Engineer: The target is a bacterial cyclophilin-like domain-containing protein: MPLMPQTTFAQQQTPSNGQERGMNISMLAGDKVVTFHLEDSATTRDFVAMLPLELRLEDYAATEKIGTLPRKLDVSGAAAGSTPVEGDIAYYAPWGNLAIYHKGFEYSPGLVRLGRIKSGIETIRKPGAVAVRFEVTKD

The starting binder is a nanobody, numbered sequentially along its chain: QVQLVESGGGLVRTGGSLRLSCAASGSLGEVFKTKWYRQAPGLQREWIATIINEEYIGYASSVEGRFTGSRENEETVYLYLNNLEPEDTAVYYCEVLIKETRETYWGQGTQVTVSS

Modelled complex:
């Protein structure tokens, strides 16, 4: 058992299963709310550090909504790419955009999965550009 | 108008190699992403590779380790086909995504035939 400094017990992470680790965020689109659960990673922590964040999302490829982020995210430790499925929220490193999928798509090099939609996917499916605000979910 | 031209196909024996290229015949703007597909007679078109730059390249499992993509410049991408097998016989197509316009363009295809 590794020895730890006994006097520096500054904080306790609440134990949880893999689904509960990470962070919940909300996307406000007019009177509609989409909620997401983000995995715990360098990339998701960097994304959450930007919140609250306003973006304009637009349709792309009939599979997703996208919005360009104001800066690139930290992709340290990320897989080389991923194959998105319906309900994924991801960061597309080659372009520097957020991507929210309402249909699956083929393997995409540089696509970093951030998490999953928990509720409100119909707002993502609805055609048309939309102004949104991302926030950390308050409880 | 502007067209994509695939080239480099041909007849080769099993174990042989070819270099396919995908190049615009006019100015499309900066190519952001090139995807390669192939289609054998009577089959659906199959994705085989995506090339963005030296850092972001992906391959289908059926060709990984044998095919290598590289971006030559803003307008031209190569796909090196090595250790070819008869099952690689198909028409090979490239699709490009233009960075500024976000428009996609397809080439007309180049035939690759691998004989035993």

Where does it sit?

Analyst: The target's site combines strand residues E58, D59, Y60, I66, T68 and Y92 with loop residues A61, A93, P94, W95, F105, E106, Y107, P109 and G110. All structures and binding changes here come from a model's predictions, not from measurement.

Engineer: Take the binder replacements F32→K + I52→L + K99→I. F32 in CDR1 lies against target Y92, P94 and W95, I52 in CDR2 against P94, and K99 in CDR3 against W95.

Analyst: This candidate scores far below the start and has no reliable pose. Disturbing all these contacts around the target's rings may be too much, but no single replacement can be blamed.

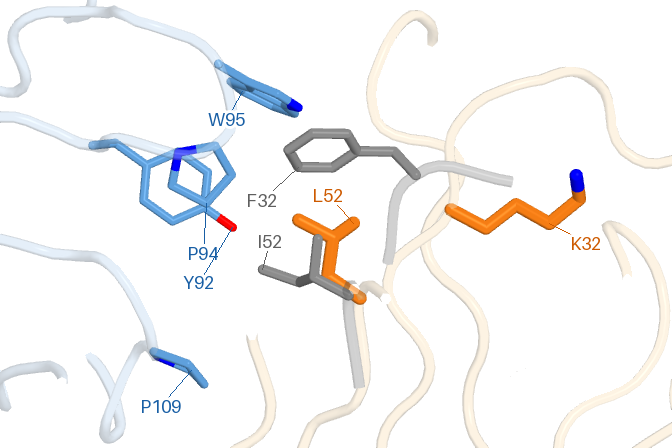
I52→L and F32→K near target Y92, P94 and W95, with old side chains gray, new ones orange and the target blue. In every panel, a dashed line is a polar contact in that particular model; the description keeps to bonds found in a majority of the models.

Engineer: What about L97→G + R102→K in CDR3? L97 grazes target Y60, and R102 grazes I66, T68 and W95.

Analyst: It is predicted to bind worse, and its placement is uncertain. Such light contacts don't explain the drop.

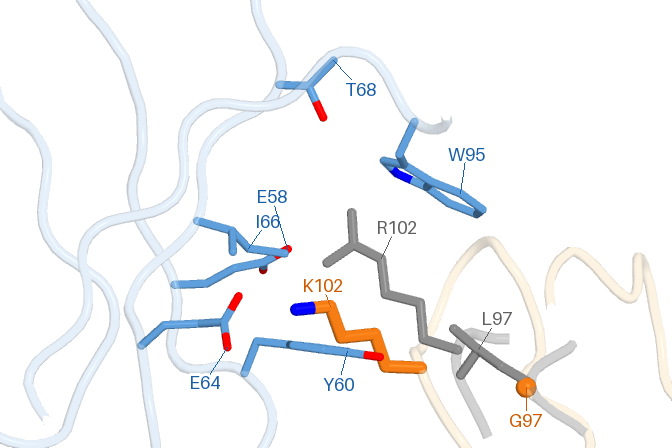
R102→K and L97→G laid onto the earlier pose, near target E58, Y60, I66 and W95.

Engineer: And V31→N in CDR1? The valine has no consistent target contact.

Analyst: By the model, it is more likely to bind, and it becomes the working design. N31 only brushes target W95, but its neighbors shift. Binder F32 loses its packing, K33 meets W95 and hydrogen-bonds to target Y92, and L97 settles against target Y60. The benefit probably comes from that rearrangement.

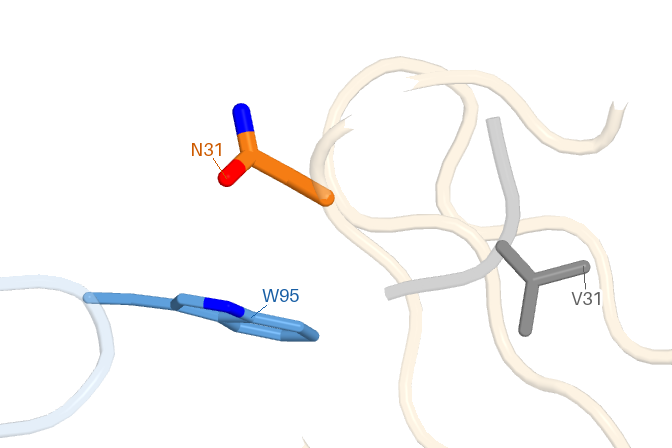
V31→N beside target W95, with the old binder laid onto the new pose.

Engineer: Binder R102 now forms a salt bridge with target E58. What does R102→E do?

Analyst: It scores far below the working design, with no dependable pose. An acid facing E58 likely turns attraction into repulsion.

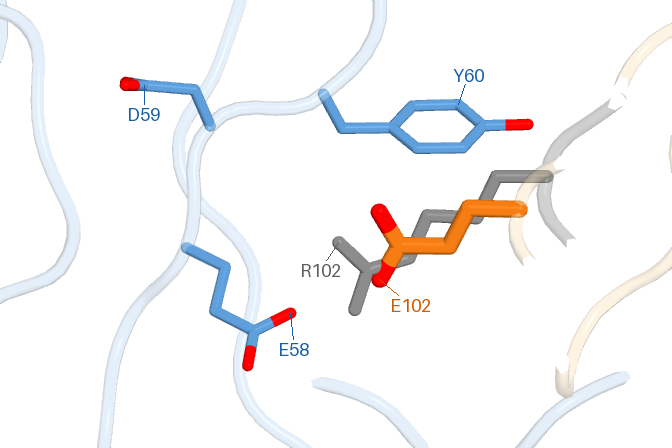
R102→E near target E58, D59 and Y60.

Engineer: Then K99→V + R102→Y, where K99 rests on target W95 and R102 pairs with E58?

Analyst: Predicted binding is much worse, and the model cannot place the binder confidently. Tyrosine cannot form the salt bridge, and valine lacks lysine's reach along the tryptophan ring. Either could matter.

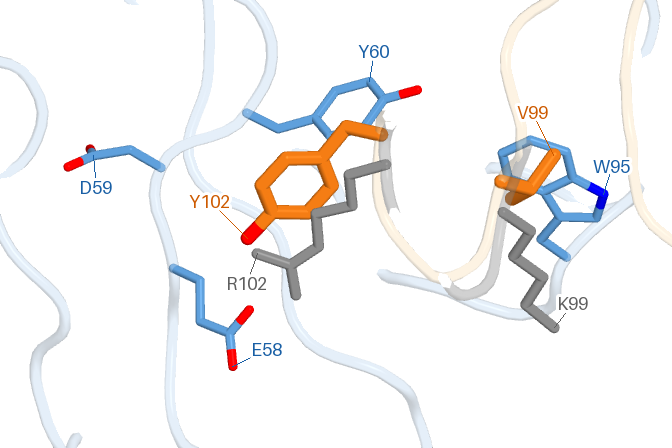
R102→Y and K99→V laid onto the earlier pose, near target E58, Y60 and W95.

Engineer: Consider N31→V + F32→K. Both old residues lightly touch target W95.

Analyst: The candidate is far inferior by the score and has no settled pose. It undoes the helpful asparagine and swaps an aromatic ring for a charge, so the lysine's own effect is unclear.

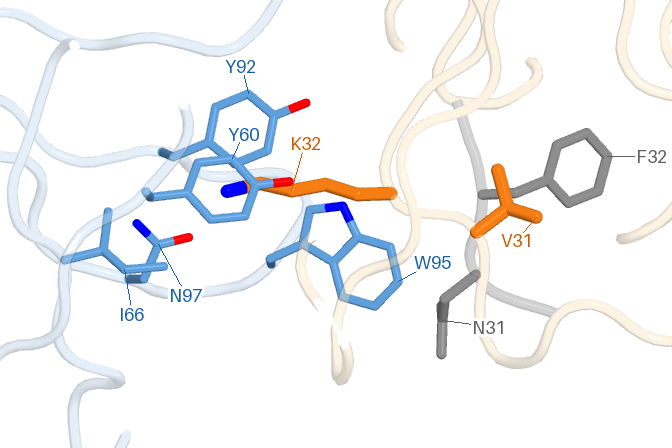
F32→K and N31→V near target Y92 and W95.

Engineer: How about I52→V + L97→S + R102→K? I52 meets target P94, L97 lies on Y60 and W95, and R102 pairs with E58.

Analyst: This one scores above the working design and takes its place. K102 keeps the salt bridge and adds packing against target Y60 and I66. V52 and S97 make only light contacts, and binder K33 loses its hydrogen bond to target Y92. Lysine may fit this strand surface better, though the credit belongs to the set.

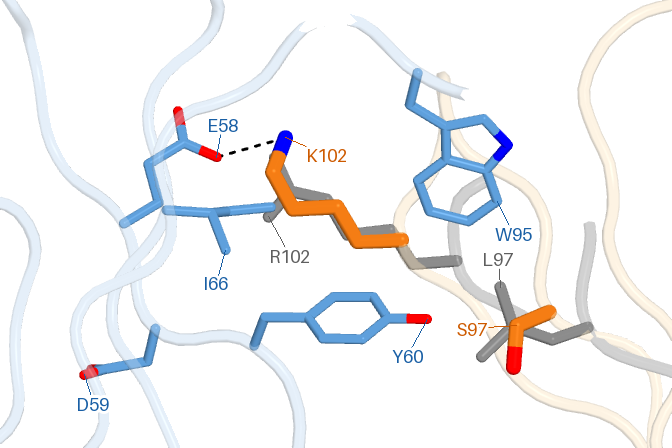
R102→K and L97→S near target E58, Y60, I66 and W95.

Engineer: Next is G58→S + I98→M. Binder G58 in CDR2 skims target Y107 and P109, and I98 in CDR3 skims W95.

Analyst: The model makes it much less likely to bind. S58 presses against Y107 and P109, and M98 grazes Y60 and W95, but binder framework residue W47 loses target Y107. A side chain at 58 may get in its way.

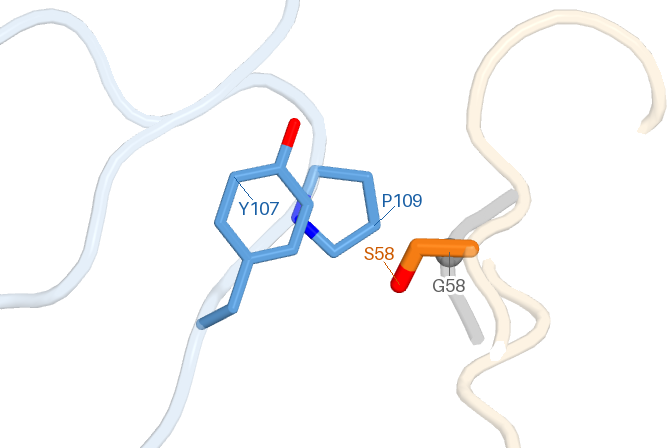
G58→S beside target Y107 and P109.

Engineer: What of Y56→D in CDR2? The tyrosine covers target P94, P109 and G110.

Analyst: It is predicted to bind far worse. Aspartate still meets the prolines but loses G110. Proline rings stack well against aromatic faces, so a small charged group is probably a poor substitute.

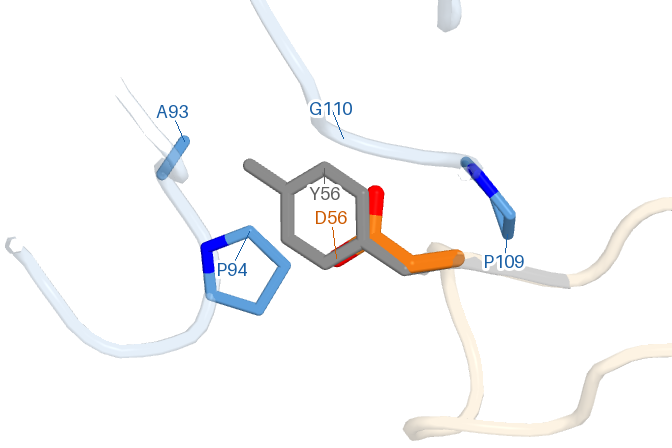
Y56→D near target P94, P109 and G110.

Engineer: Take K35→S + S97→L. K35 in CDR1 lies against target F105 and forms a salt bridge with E106, while S97 brushes Y60 and W95.

Analyst: It is inferior by the score. L97 regains its packing on Y60 and W95, but S35 has no stable contact, and binder Y37 loses its hydrogen bond to target E106. Leaving that acid without those partners is a plausible cost.

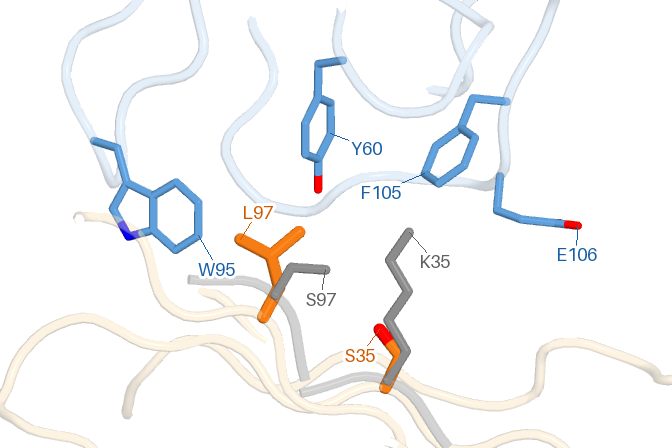
S97→L and K35→S near target Y60, W95, F105 and E106.

Engineer: And K33→R + Y56→L + G58→L? K33 rests on target W95, Y56 covers P94, P109 and G110, and G58 skims Y107 and P109.

Analyst: That scores far below the working design, without a trustworthy pose. Losing the ring at 56 and filling the space at 58 are both suspects, and the arginine cannot be judged separately.

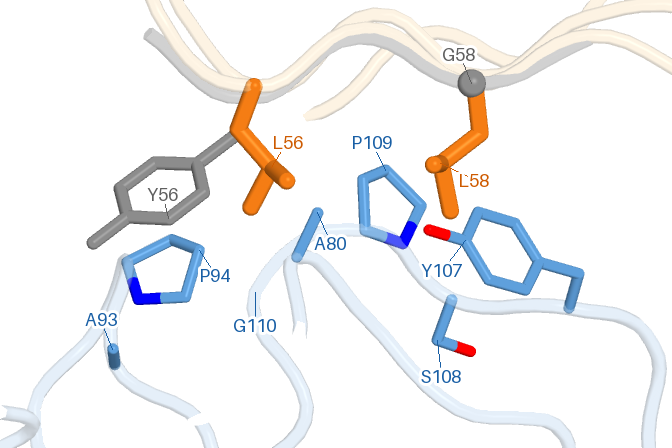
Y56→L and G58→L laid onto the earlier pose, near target P94, Y107, P109 and G110.

Engineer: What about Y56→I + K99→R + K102→R? Y56 covers the same target patch. K99 lies along W95 and hydrogen-bonds to its backbone, and K102 contacts E58, Y60 and I66.

Analyst: Binding is much less likely, by the model, and the pose is unresolved. The charges survive, so shape may be the problem, whether the missing ring or the bulkier arginines.

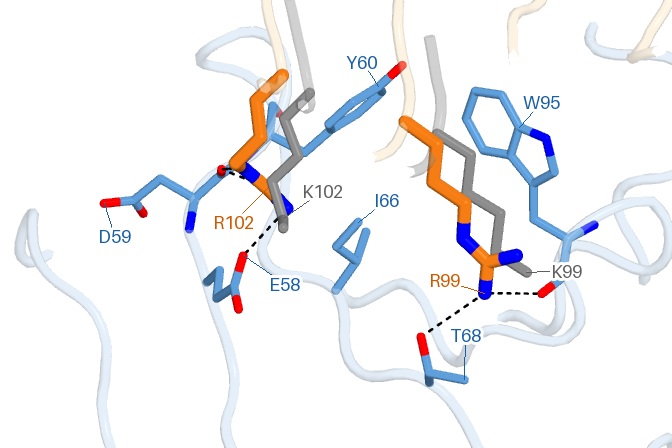
K102→R and K99→R near target E58, Y60, I66 and W95.

Engineer: Consider Y56→F + S97→G. Y56 sits over target P94, P109 and G110, and S97 lightly touches Y60 and W95.

Analyst: It is superior by the score and becomes the working design. F56 keeps the same contacts, suggesting the hydroxyl is dispensable. G97 stays in light contact, while binder K33 and T104 gain target Y60 and K102 lets go of it. Glycine may make room for this, though neither replacement is isolated.

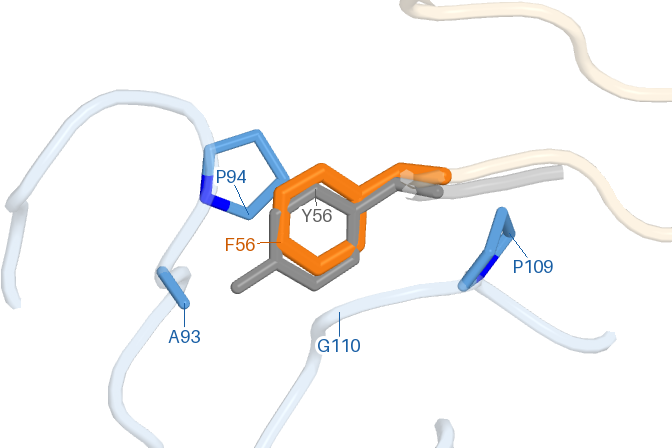
Y56→F near target P94, P109 and G110.

Engineer: Then F56→Q + G58→W + I98→W? F56 covers target P94, P109 and G110, G58 skims Y107 and P109, and I98 grazes Y60 and W95.

Analyst: It is predicted to bind much worse. Q56 keeps only P94, W58 lands on the prolines, and W98 still just grazes its neighbors. Binder K35, Y37 and W47 lose their interactions with target E106, although R45 forms a salt bridge to it. The added bulk may shift the whole binding face.

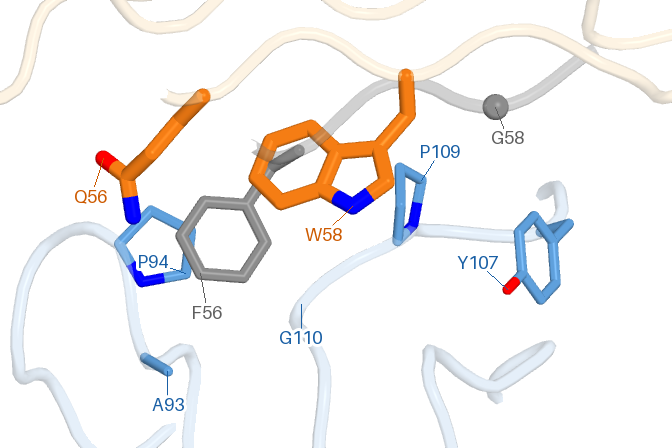
F56→Q and G58→W near target P94, Y107, P109 and G110.

Engineer: How does N31→L + K33→W fare? N31 brushes target W95, and K33 lies against Y60 and W95.

Analyst: Far below the working design, by the score. Both new residues meet W95, and W33 hydrogen-bonds to Y60. However, binder T104 loses target Y60, and K102 moves from I66 to Y60. The large ring may displace CDR3.

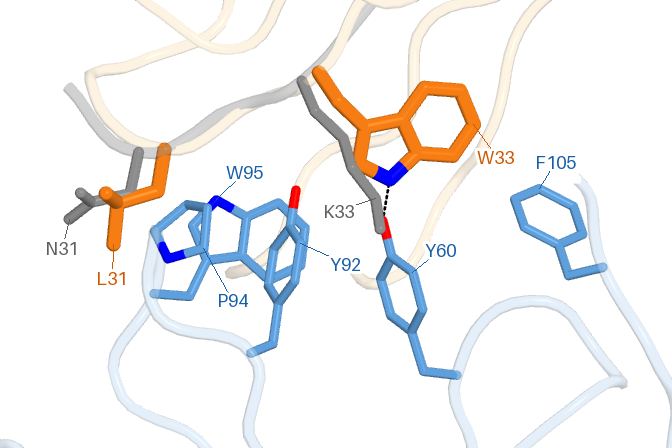
K33→W and N31→L near target Y60 and W95.

Engineer: And N31→L + I57→L? N31 brushes target W95, and I57 in CDR2 brushes P109.

Analyst: It scores about level, so the working design stays. L31 sits more firmly on W95, and L57 still only grazes P109. Since leucine at 31 is tolerated here, K33→W is the likelier cause of the previous drop.

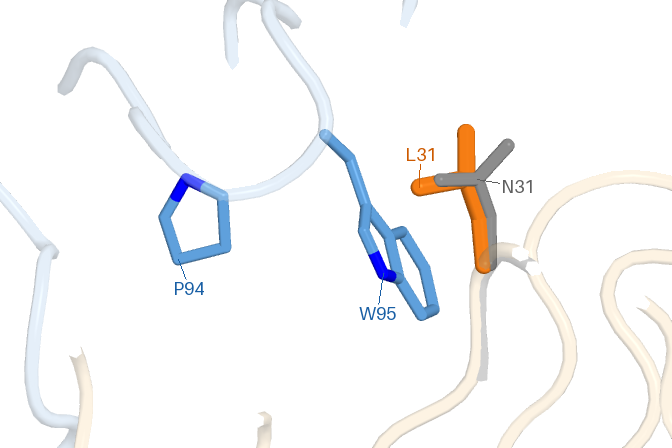
N31→L beside target P94 and W95.

Engineer: Take F32→Y + V52→T + F56→L. F32 grazes target W95, V52 grazes Y92 and P94, and F56 covers P94, P109 and G110.

Analyst: The model finds it far less likely to bind. Y32 has no lasting contact, T52 meets P94, and L56 keeps only P109. Hydrophobicity alone seems insufficient at 56, though the other replacements may contribute.

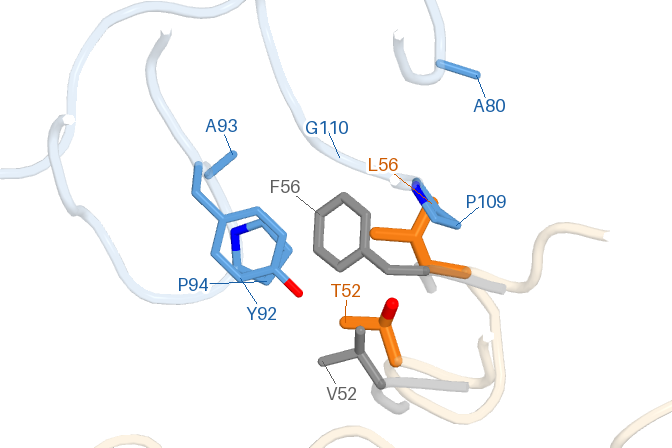
F56→L and V52→T near target Y92, P94, P109 and G110.

Engineer: What about I57→P + G58→L + I98→V? I57 lightly touches target P109, G58 skims Y107 and P109, and I98 grazes Y60 and W95.

Analyst: It is far inferior by the score. P57 loses contact, L58 presses on Y107 and P109, and V98 grazes only Y60. Binder K99 gains a hydrogen bond to target T68, but Y37 loses E106 and K33 loses Y60. Crowding at 58, or proline's constraint on the backbone, may unseat the binder.

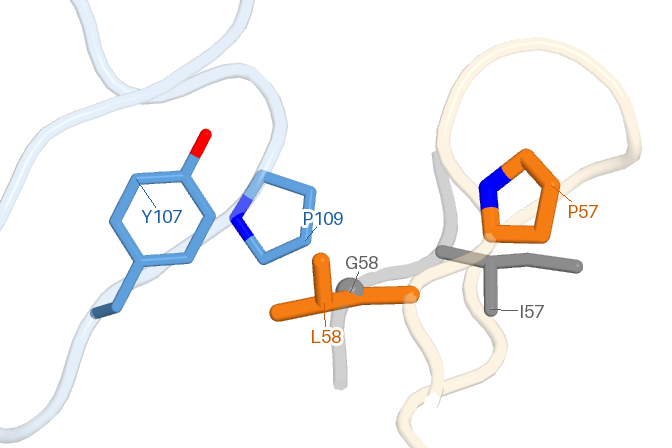
G58→L and I57→P beside target Y107 and P109.

Engineer: Which design is best overall?

Analyst: The one carrying V31→N + I52→V + Y56→F + L97→G + R102→K: QVQLVESGGGLVRTGGSLRLSCAASGSLGENFKTKWYRQAPGLQREWIATIVNEEFIGYASSVEGRFTGSRENEETVYLYLNNLEPEDTAVYYCEVGIKETKETYWGQGTQVTVSS

It is predicted to bind far better than the start, with a confidently modelled interface. It includes L97→G + R102→K, a pair that scores below the start on its own, so context matters.

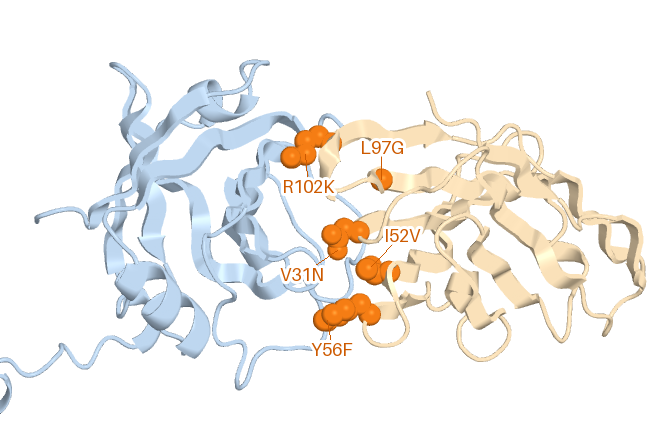
The final complex, with the target pale blue, the binder pale orange and side chains that differ from the start as orange spheres.

Engineer: So what does this target want from a binder?

Analyst: The predictions favor an aromatic ring at binder position 56, over target P94, P109 and G110, with T50 alongside P109. They favor positive charges facing the target's acids: K102 at E58, and K35 at E106, supported by Y37 and W47. The long lysine chains at 33 and 99 suit target W95, while K33 and T104 meet Y60.

They disfavor an acid at 56 or 102. From combined replacements, and so less certainly, they favor a small residue at 97 and glycine at 58, and argue against tryptophan at 33, lysine at 32 or any nonaromatic residue at 56. Extra local packing is no predicted gain when it comes with lost contacts around target E106, Y107 or Y60.